Tuning an antibody Fv against an archaeal IrrE N-terminal-like domain

An aspartate on one of the target's helices stands out at this site: the starting antibody rests a threonine against it and pairs it with an arginine, both from CDR-H3. The target is an archaeal IrrE N-terminal-like domain-containing protein, and the site spans helices, strands and loops. All structures and outcomes here are computed, with no affinity measured.

Target sequence: MVETKFDKSYVKNCIEEVVPLVEEESKLKCNLKNFGVILLSKSRLEEYTKIEDSFGGYVTGTNLFLLFNEPIGNEEATKLVLGHEVTHHAQDNSFPNFYDGVSVLEKQRKIKHDRLSPLMKLIEGDATFIERKLKEKYFKHAMMSIGESPMAPYEFFQDLDYLSWANILEKKFNGNRRDINELYTAPIEELVKIFRE

Starting Fv: VH: QVQLQQSGPELVRPGVSVKISCKGSGYTFTDDNMHWVKQSHAESLEWIGVIDPETGETNYNQKFKDKATMTVDISSSTAYLELARLTSEDSAIYYCARISKTPRPREYWGQGTLVTVSS VL: DIVMTQTPKFLLVSAGDKVTITCKASQSVEIDLTWYQQKPGQSPKLLIYYVEAQYAGVPDRFTGSGYGTDFTFTISTVQAEDLAVYFCQQTHKDPRTFGGGTKVEIK

The predicted pose of the binder on its target:
Amino acid sequence: MVETKFDKSYVKNCIEEVVPLVEEESKLKCNLKNFGVILLSKSRLEEYTKIEDSFGGYVTGTNLFLLFNEPIGNEEATKLVLGHEVTHHAQDNSFPNFYDGVSVLEKQRKIKHDRLSPLMKLIEGDATFIERKLKEKYFKHAMMSIGESPMAPYEFFQDLDYLSWANILEKKFNGNRRDINELYTAPIEELVKIFRE
Amino acid sequence: QVQLQQSGPELVRPGVSVKISCKGSGYTFTDDNMHWVKQSHAESLEWIGVIDPETGETNYNQKFKDKATMTVDISSSTAYLELARLTSEDSAIYYCARISKTPRPREYWGQGTLVTVSS
Amino acid sequence: DIVMTQTPKFLLVSAGDKVTITCKASQSVEIDLTWYQQKPGQSPKLLIYYVEAQYAGVPDRFTGSGYGTDFTFTISTVQAEDLAVYFCQQTHKDPRTFGGGTKVEIK
Repeated sequence: MVETKFDKSYVKNCIEEVVPLVEEESKLKCNLKNFGVILLSKSRLEEYTKIEDSFGGYVTGTNLFLLFNEPIGNEEATKLVLGHEVTHHAQDNSFPNFYDGVSVLEKQRKIKHDRLSPLMKLIEGDATFIERKLKEKYFKHAMMSIGESPMAPYEFFQDLDYLSWANILEKKFNGNRRDINELYTAPIEELVKIFRE
Repeated sequence: QVQLQQSGPELVRPGVSVKISCKGSGYTFTDDNMHWVKQSHAESLEWIGVIDPETGETNYNQKFKDKATMTVDISSSTAYLELARLTSEDSAIYYCARISKTPRPREYWGQGTLVTVSS
Repeated sequence: DIVMTQTPKFLLVSAGDKVTITCKASQSVEIDLTWYQQKPGQSPKLLIYYVEAQYAGVPDRFTGSGYGTDFTFTISTVQAEDLAVYFCQQTHKDPRTFGGGTKVEIK
């Protein structure tokens, strides 16, 4: 049996496929004419992201993506992880001033990630919301395996906090992209109110 | 258009101090940090330090802590590097560099100021 | 201080050749690795930041790779205008430190 080689070229092709889907679902634009991918071991990815069991990352202010250097499941699961990170690029490209605030939190990565920040709740909640739309519409058969876990549906591996933030956005705005995208220019106190249940 | 214009060459005797200027134009001076770099030889670059023009906060390479003083004048959009008690080892080209405070890559270098310390 | 060891110190190549320059850090700098080009009589010019990200206006022939302590800079098909000294620099931990430079000359 011949397996697809999991390398930078394969991952770049996945990103190229996912870009127009993220643009359609988010109504945000990417600028990825030239982009890079860094494939990292689990320990190096966790070192950089400061997140245990991290699968991928987006390097703020750049056209660089990070991904675990081994398959995390089937190809559709890889595309969903990359869809999350491409959404971060779309957010950054569309709202650089908002993402400058996020970069302060990233510099604080030497300490634990601040899950109480309304900035983080918006970017991760919206990216998770978009990721969920990608799964529902395009990648219905995404299956993941983390470590020695058996293959299971992708959604079983999603972060519960991220899911709750995505659910808040869906509930309060009924998936309206114009309303959600306006949050990136709203006063921070409005974000606090939105994510306080 | 962004420009960093440095002051002209300095020929000085040992023991004297010199003050190099770096005038920024074409951008908001306080938006980015100002770095200083020493080039002793074509293949020898050393980071001297950084100053935040908005706050005046500095961070020096320990090697230069007793040699270099970085300051800014916001009203004239000018950064300064003062080098104290010069010796022949201080002969070099000194660059200022505007480098973004954010991860967005904005980087621009001055033309360099040649300092020659003759005995 | 993080010591950046850059090799080779000198390359003499023909136009169209591939150039490979390596840079090794004394401790991990993760992806905080930058490549500069300095042409004769000019200030250093940023080519690549965060290991692989090309600065605006930089031709595609200039690429980088690596992570942690081992980094590589490549000019895929060198051109006459690429005659310069090339430097790596880590920005992970102050003081920022440069490699010793690689002088590239074109026949």

Numbering runs sequentially along each chain. Antibody residues carry VH or VL, and unprefixed residues belong to the target. Each candidate is built from and compared with the incumbent, the best design so far.

The first candidate combines VL E30D and VL Y49I. VL Glu30, in CDR-L1, lies against the like-charged Glu47 and pairs with Lys50, while framework VL Tyr49 touches Thr62. Predicted affinity falls sharply. No reliable pose emerges, so contacts cannot show which substitution is responsible.

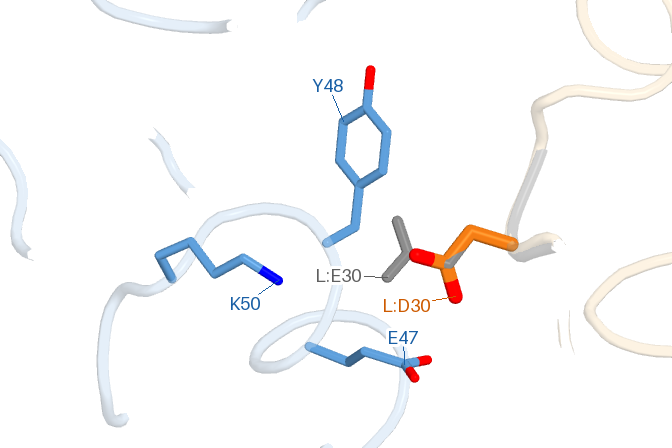
VL E30D laid onto the earlier pose near Glu47, Tyr48 and Lys50, with the old side chain gray, the new one orange and target residues blue. Only one of the repeated predictions is pictured each time, with dashes for its possible hydrogen bonds; some don't hold up in repeat predictions, and the text doesn't count them.

VL E30L comes with VL E52M, which replaces a CDR-L2 glutamate salt-bridged to Lys8. The pair is predicted to strengthen binding and becomes the incumbent. VL Leu30 lies against Glu47 and Tyr48, and VL Met52 reaches Gly36, Ile38 and Leu64. Relieved repulsion and new nonpolar contact plausibly outweigh the lost salt bridges.

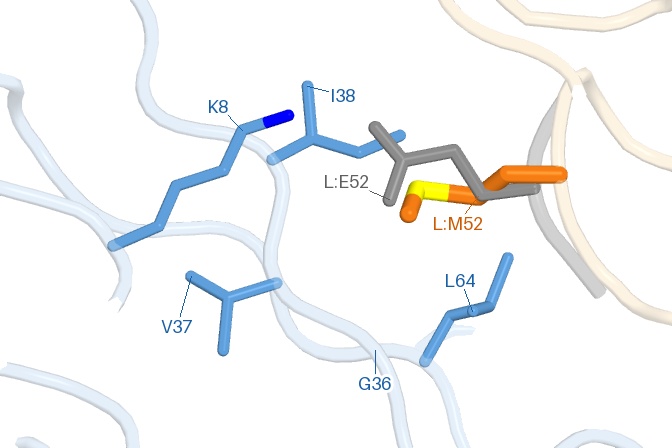
VL E52M with Lys8, Gly36, Val37, Ile38 and Leu64.

Next are VL S28G and VL L30S, where the serine grazes Glu47 and the leucine covers Glu47 and Tyr48. This is a poorer predicted binder. The glycine makes no lasting contact and the new serine only brushes Tyr48, suggesting that small side chains leave this helix uncovered.

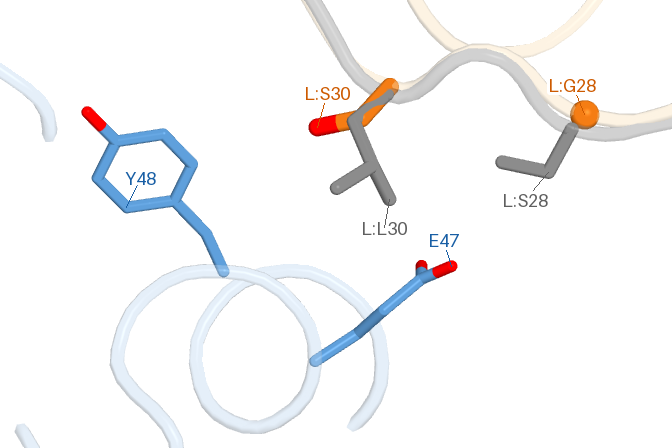
VL L30S and S28G beside Glu47 and Tyr48.

In CDR-H3, VH T102V replaces a threonine resting on Asp100, and VH P105I a proline that skims Gly61. Predicted affinity rises, and both are carried forward. The valine still meets Asp100, while the isoleucine has no steady partner. VH Arg104 gains Gly61 and VH Pro103 loses Thr60, so the loop may settle differently, though the contacts offer no clear explanation.

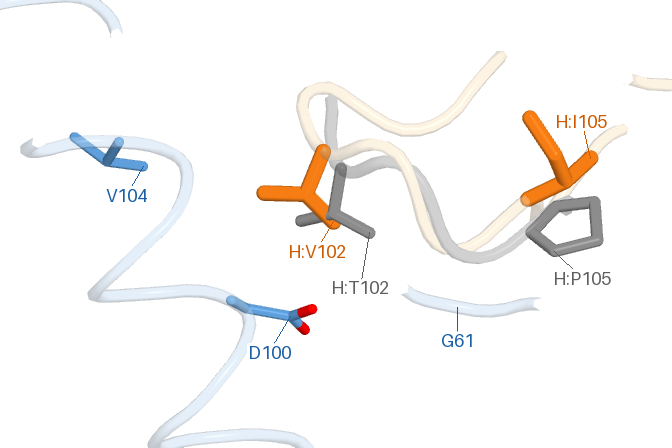
VH T102V and P105I with Gly61, Asp100 and Val104.

VH V102K and VH R104I change the valine on Asp100 and the arginine that touches Gly61, hydrogen-bonds to the Pro96 backbone and forms salt bridges with Asp92 and Asp100. The result is a much poorer predicted binder, with no dependable pose. Isoleucine cannot pair with aspartates, which may contribute.

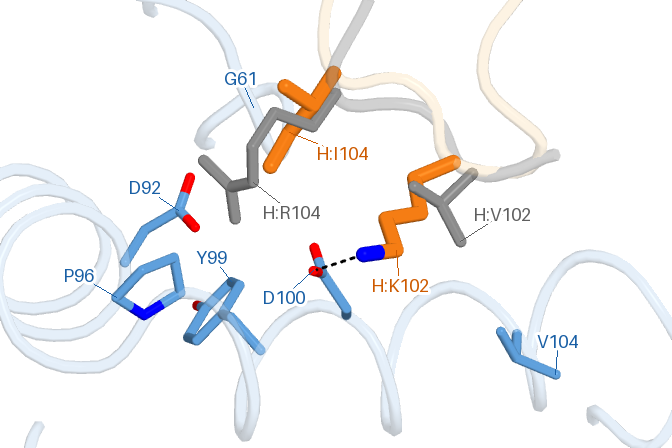
VH R104I and V102K with Gly61, Asp92, Pro96, Tyr99, Asp100 and Val104.

VL I31F alters a CDR-L1 residue nestled against Tyr48 and Val59, and VL Y49F one that now only grazes Gly61 and Thr62. Together they are predicted to weaken binding greatly. Again the pose is uncertain. Crowding at VL 31 is conceivable, but both candidates that alter VL Tyr49 have lost their pose.

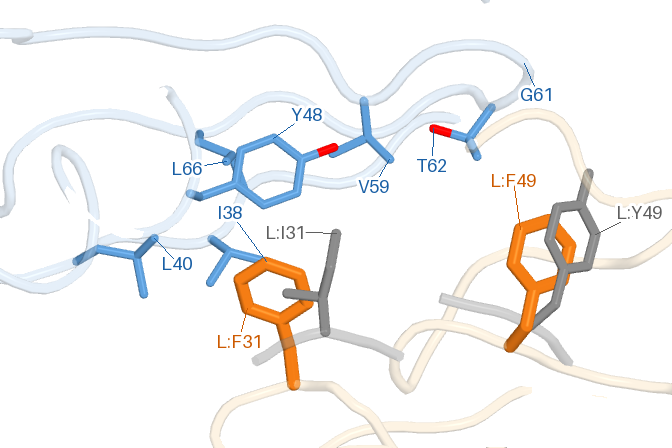
VL I31F and Y49F with Ile38, Tyr48, Val59, Gly61 and Thr62.

VH V102K, at the Asp100 contact, is now paired with VL A53W, where alanine touches Leu64. Predicted affinity falls. The lysine meets Asp100 without a salt bridge, and the tryptophan spreads over Asn34, Phe35, Thr62, Asn63 and Leu64. The added contact leaves the decline unexplained, but the surviving pose suggests that this lysine alone did not cause the earlier collapse.

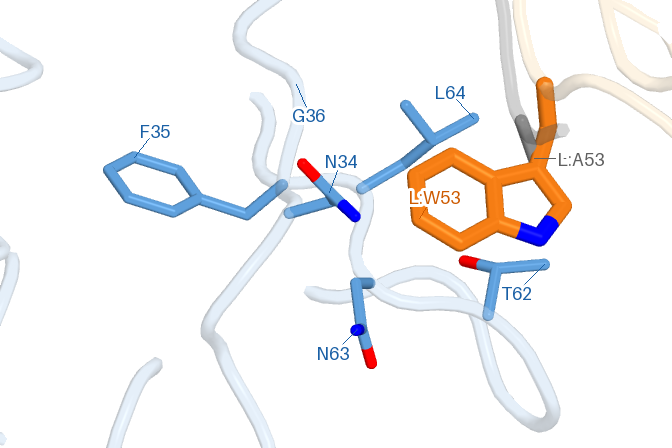
VL A53W with Asn34, Phe35, Thr62, Asn63 and Leu64.

VL S28K lengthens the serine at the edge of Glu47, while VL M52L swaps the methionine on Gly36, Ile38 and Leu64. The candidate is predicted to bind more weakly. Yet the lysine forms a salt bridge with Glu47 and the leucine keeps the same partners. VH Arg104 loses its hydrogen bond to Pro96, but the cause is unclear.

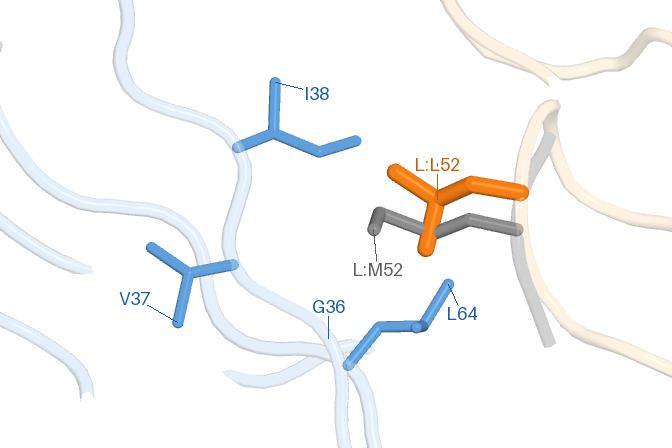
VL M52L with Gly36, Val37, Ile38 and Leu64.

Within CDR-L2, VL Y50P removes a tyrosine lying on Val59 and Thr62, and VL A53M extends the alanine on Leu64. This better predicted binder takes over as incumbent. The proline keeps Thr62, and the methionine reaches Phe35, Asn63 and Leu64. VL Val51 also gains Ile38 and VL Met52 gains Val37, so the whole loop probably fits the strand more closely.

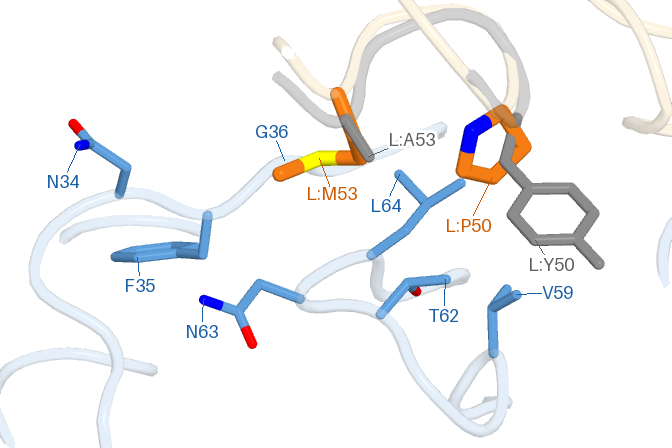
VL A53M and Y50P with Phe35, Val59, Thr62, Asn63 and Leu64.

VH R104S shortens the arginine bridging Asp92 and Asp100, and VL I31V trims the isoleucine on Tyr48 and Val59. Predicted affinity drops. The serine only skims Gly61, and the valine trades Tyr48 for Leu64. The missing charge pairing is a likely cause, although the valine may share the blame.

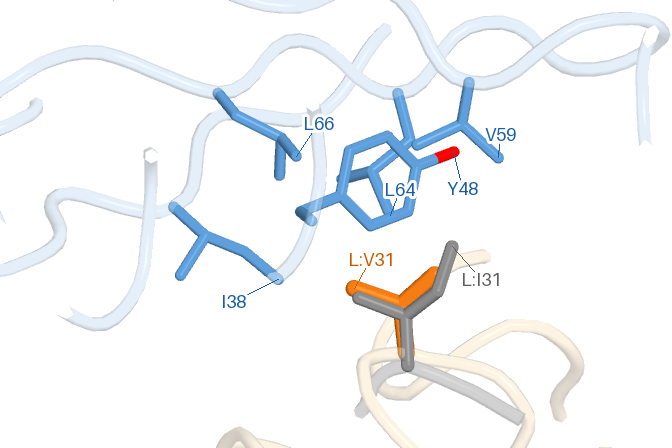
VL I31V with Ile38, Tyr48, Val59 and Leu64.

VL S28V replaces a serine that now hydrogen-bonds to Glu47, and VL L30F enlarges the leucine on Glu47 and Tyr48. These substitutions are predicted to weaken binding substantially. Phenylalanine keeps both partners, but valine has no stable contact. CDR-L2 loses its new contacts with Val37 and Ile38, and framework VL Tyr67 loses a hydrogen bond to the Arg44 backbone, hinting that VL shifts.

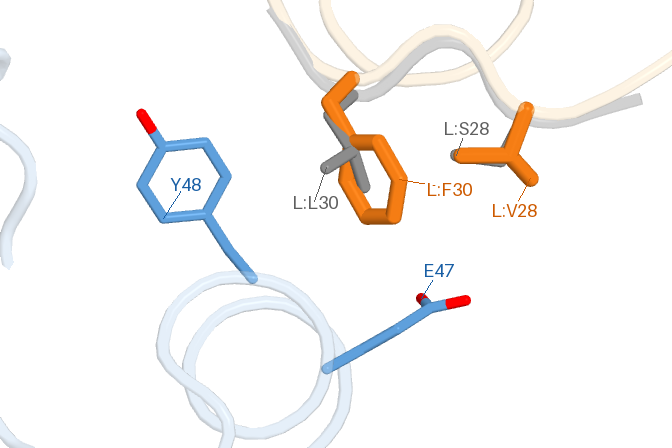
VL L30F and S28V beside Glu47 and Tyr48.

VH R104S returns with VL S28P, changing the partners of both the aspartate pair and Glu47. Predicted affinity falls steeply. The new serine and proline merely graze Gly61 and Glu47, respectively, and VH Pro103 leaves Ser103. Since the same arginine substitution costs less alongside VL I31V, VL Ser28 may matter in its own right.

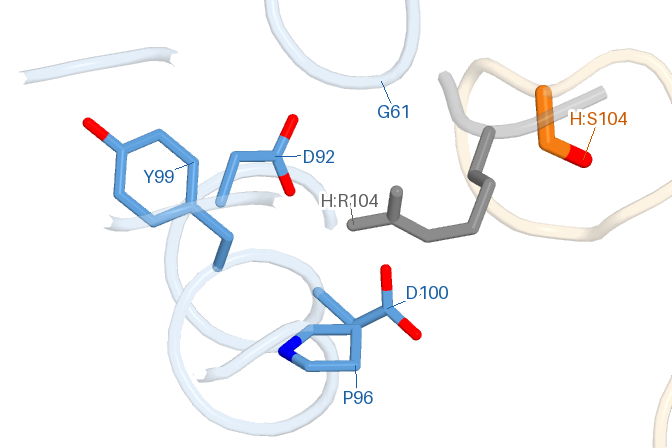
VH R104S with Gly61, Asp92, Pro96 and Asp100.

VH V102G removes the side chain on Asp100, and VL M53A cuts back the methionine on Phe35, Asn63 and Leu64. The outcome is a poorer predicted binder. Neither new residue holds a contact, and VL Met52 loses Val37. Lost packing at either position could account for it.

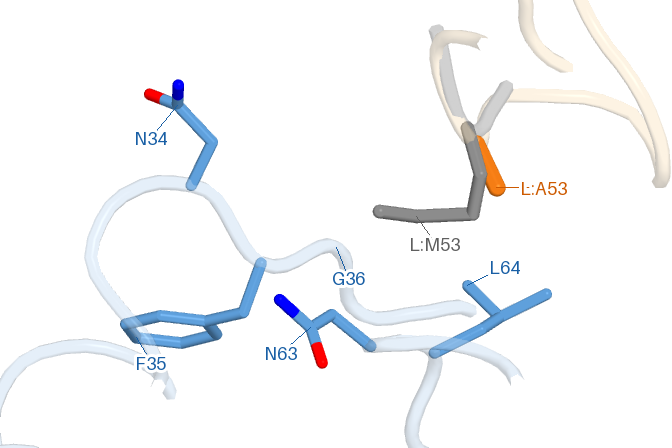
VL M53A with Phe35, Asn63 and Leu64.

VL L30Y and VL P50V replace the leucine on Glu47 and Tyr48 and the proline on Thr62. Predicted affinity is essentially unchanged, and the incumbent stays. The tyrosine keeps only Glu47, while the valine adds Leu64 to Thr62. VL Tyr67 loses its hydrogen bond to Glu47, so gains and losses may cancel. A ring at VL 30 appears tolerable here.

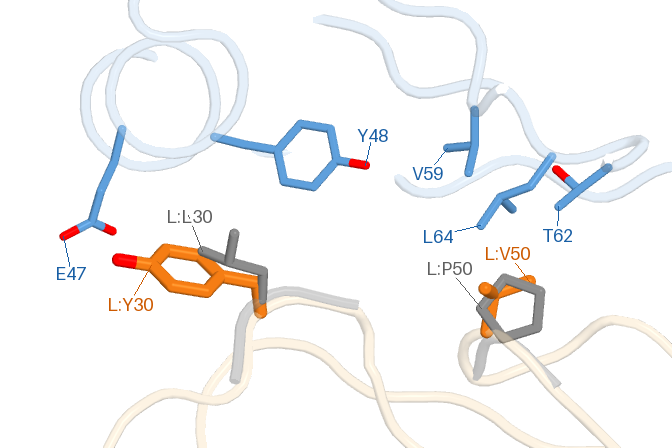
VL P50V and L30Y with Glu47, Tyr48, Val59, Thr62 and Leu64.

VH V102R and VH R104N move the arginine along CDR-H3, replacing both the valine on Asp100 and the partner of Asp92 and Asp100. This is predicted to weaken binding. VH Arg102 takes over the salt bridges, and VH Asn104 makes a backbone hydrogen bond with Gly61. VH Pro103 moves off Ser103 and meets Gly61 and Thr62, suggesting that loop placement matters as well as charge.

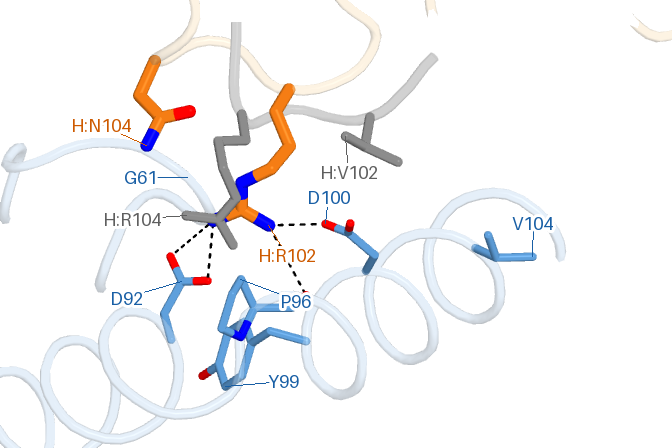
VH V102R and R104N with Gly61, Asp92, Pro96 and Asp100.

VH P103E changes the proline on Thr60 and Ser103, and VH R104K the arginine between the aspartates. Predicted affinity declines. The glutamate only just reaches Lys107, and the lysine finds no steady partner. Lysine may lack the arginine's reach and hydrogen-bonding spread, or losing proline may loosen the loop.

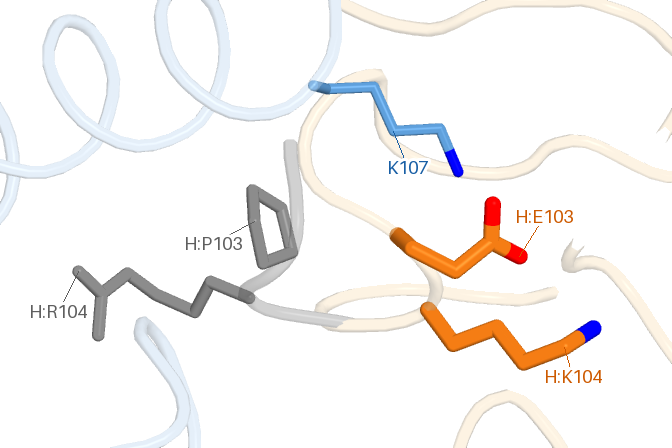
VH R104K and P103E near Lys107, with the old binder laid onto the new pose.

The best design overall carries VH T102V and P105I with VL E30L, Y50P, E52M and A53M. It is a far better predicted binder than the start, with a confidently modelled interface.

Its sequence: VH: QVQLQQSGPELVRPGVSVKISCKGSGYTFTDDNMHWVKQSHAESLEWIGVIDPETGETNYNQKFKDKATMTVDISSSTAYLELARLTSEDSAIYYCARISKVPRIREYWGQGTLVTVSS VL: DIVMTQTPKFLLVSAGDKVTITCKASQSVLIDLTWYQQKPGQSPKLLIYPVMMQYAGVPDRFTGSGYGTDFTFTISTVQAEDLAVYFCQQTHKDPRTFGGGTKVEIK

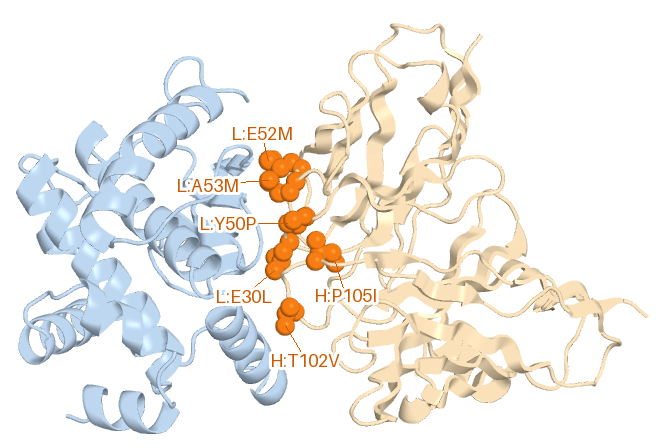
The final complex, with the target pale blue, the binder pale orange and side chains that differ from the start as orange spheres.

The predictions favor an arginine at VH 104 for Asp92 and Asp100, preceded by valine and proline. Across the target's stretch from Phe35 to Ile38 and over Leu64, they favor flexible nonpolar side chains, namely methionines at VL 52 and 53, with proline or valine at VL 50. Around Glu47 and Tyr48, they favor serine at VL 28, leucine at VL 30 and isoleucine at VL 31, supported by VL Tyr67.

Substitutions always come in pairs here, so individual credit is an inference. With that caveat, the predictions argue against replacing or moving the arginine, disturbing VL Ser28 or VL Tyr49, putting an acid beside Glu47, or shrinking the side chains that cover the site. Extra contacts and new salt bridges do not by themselves make a better predicted binder.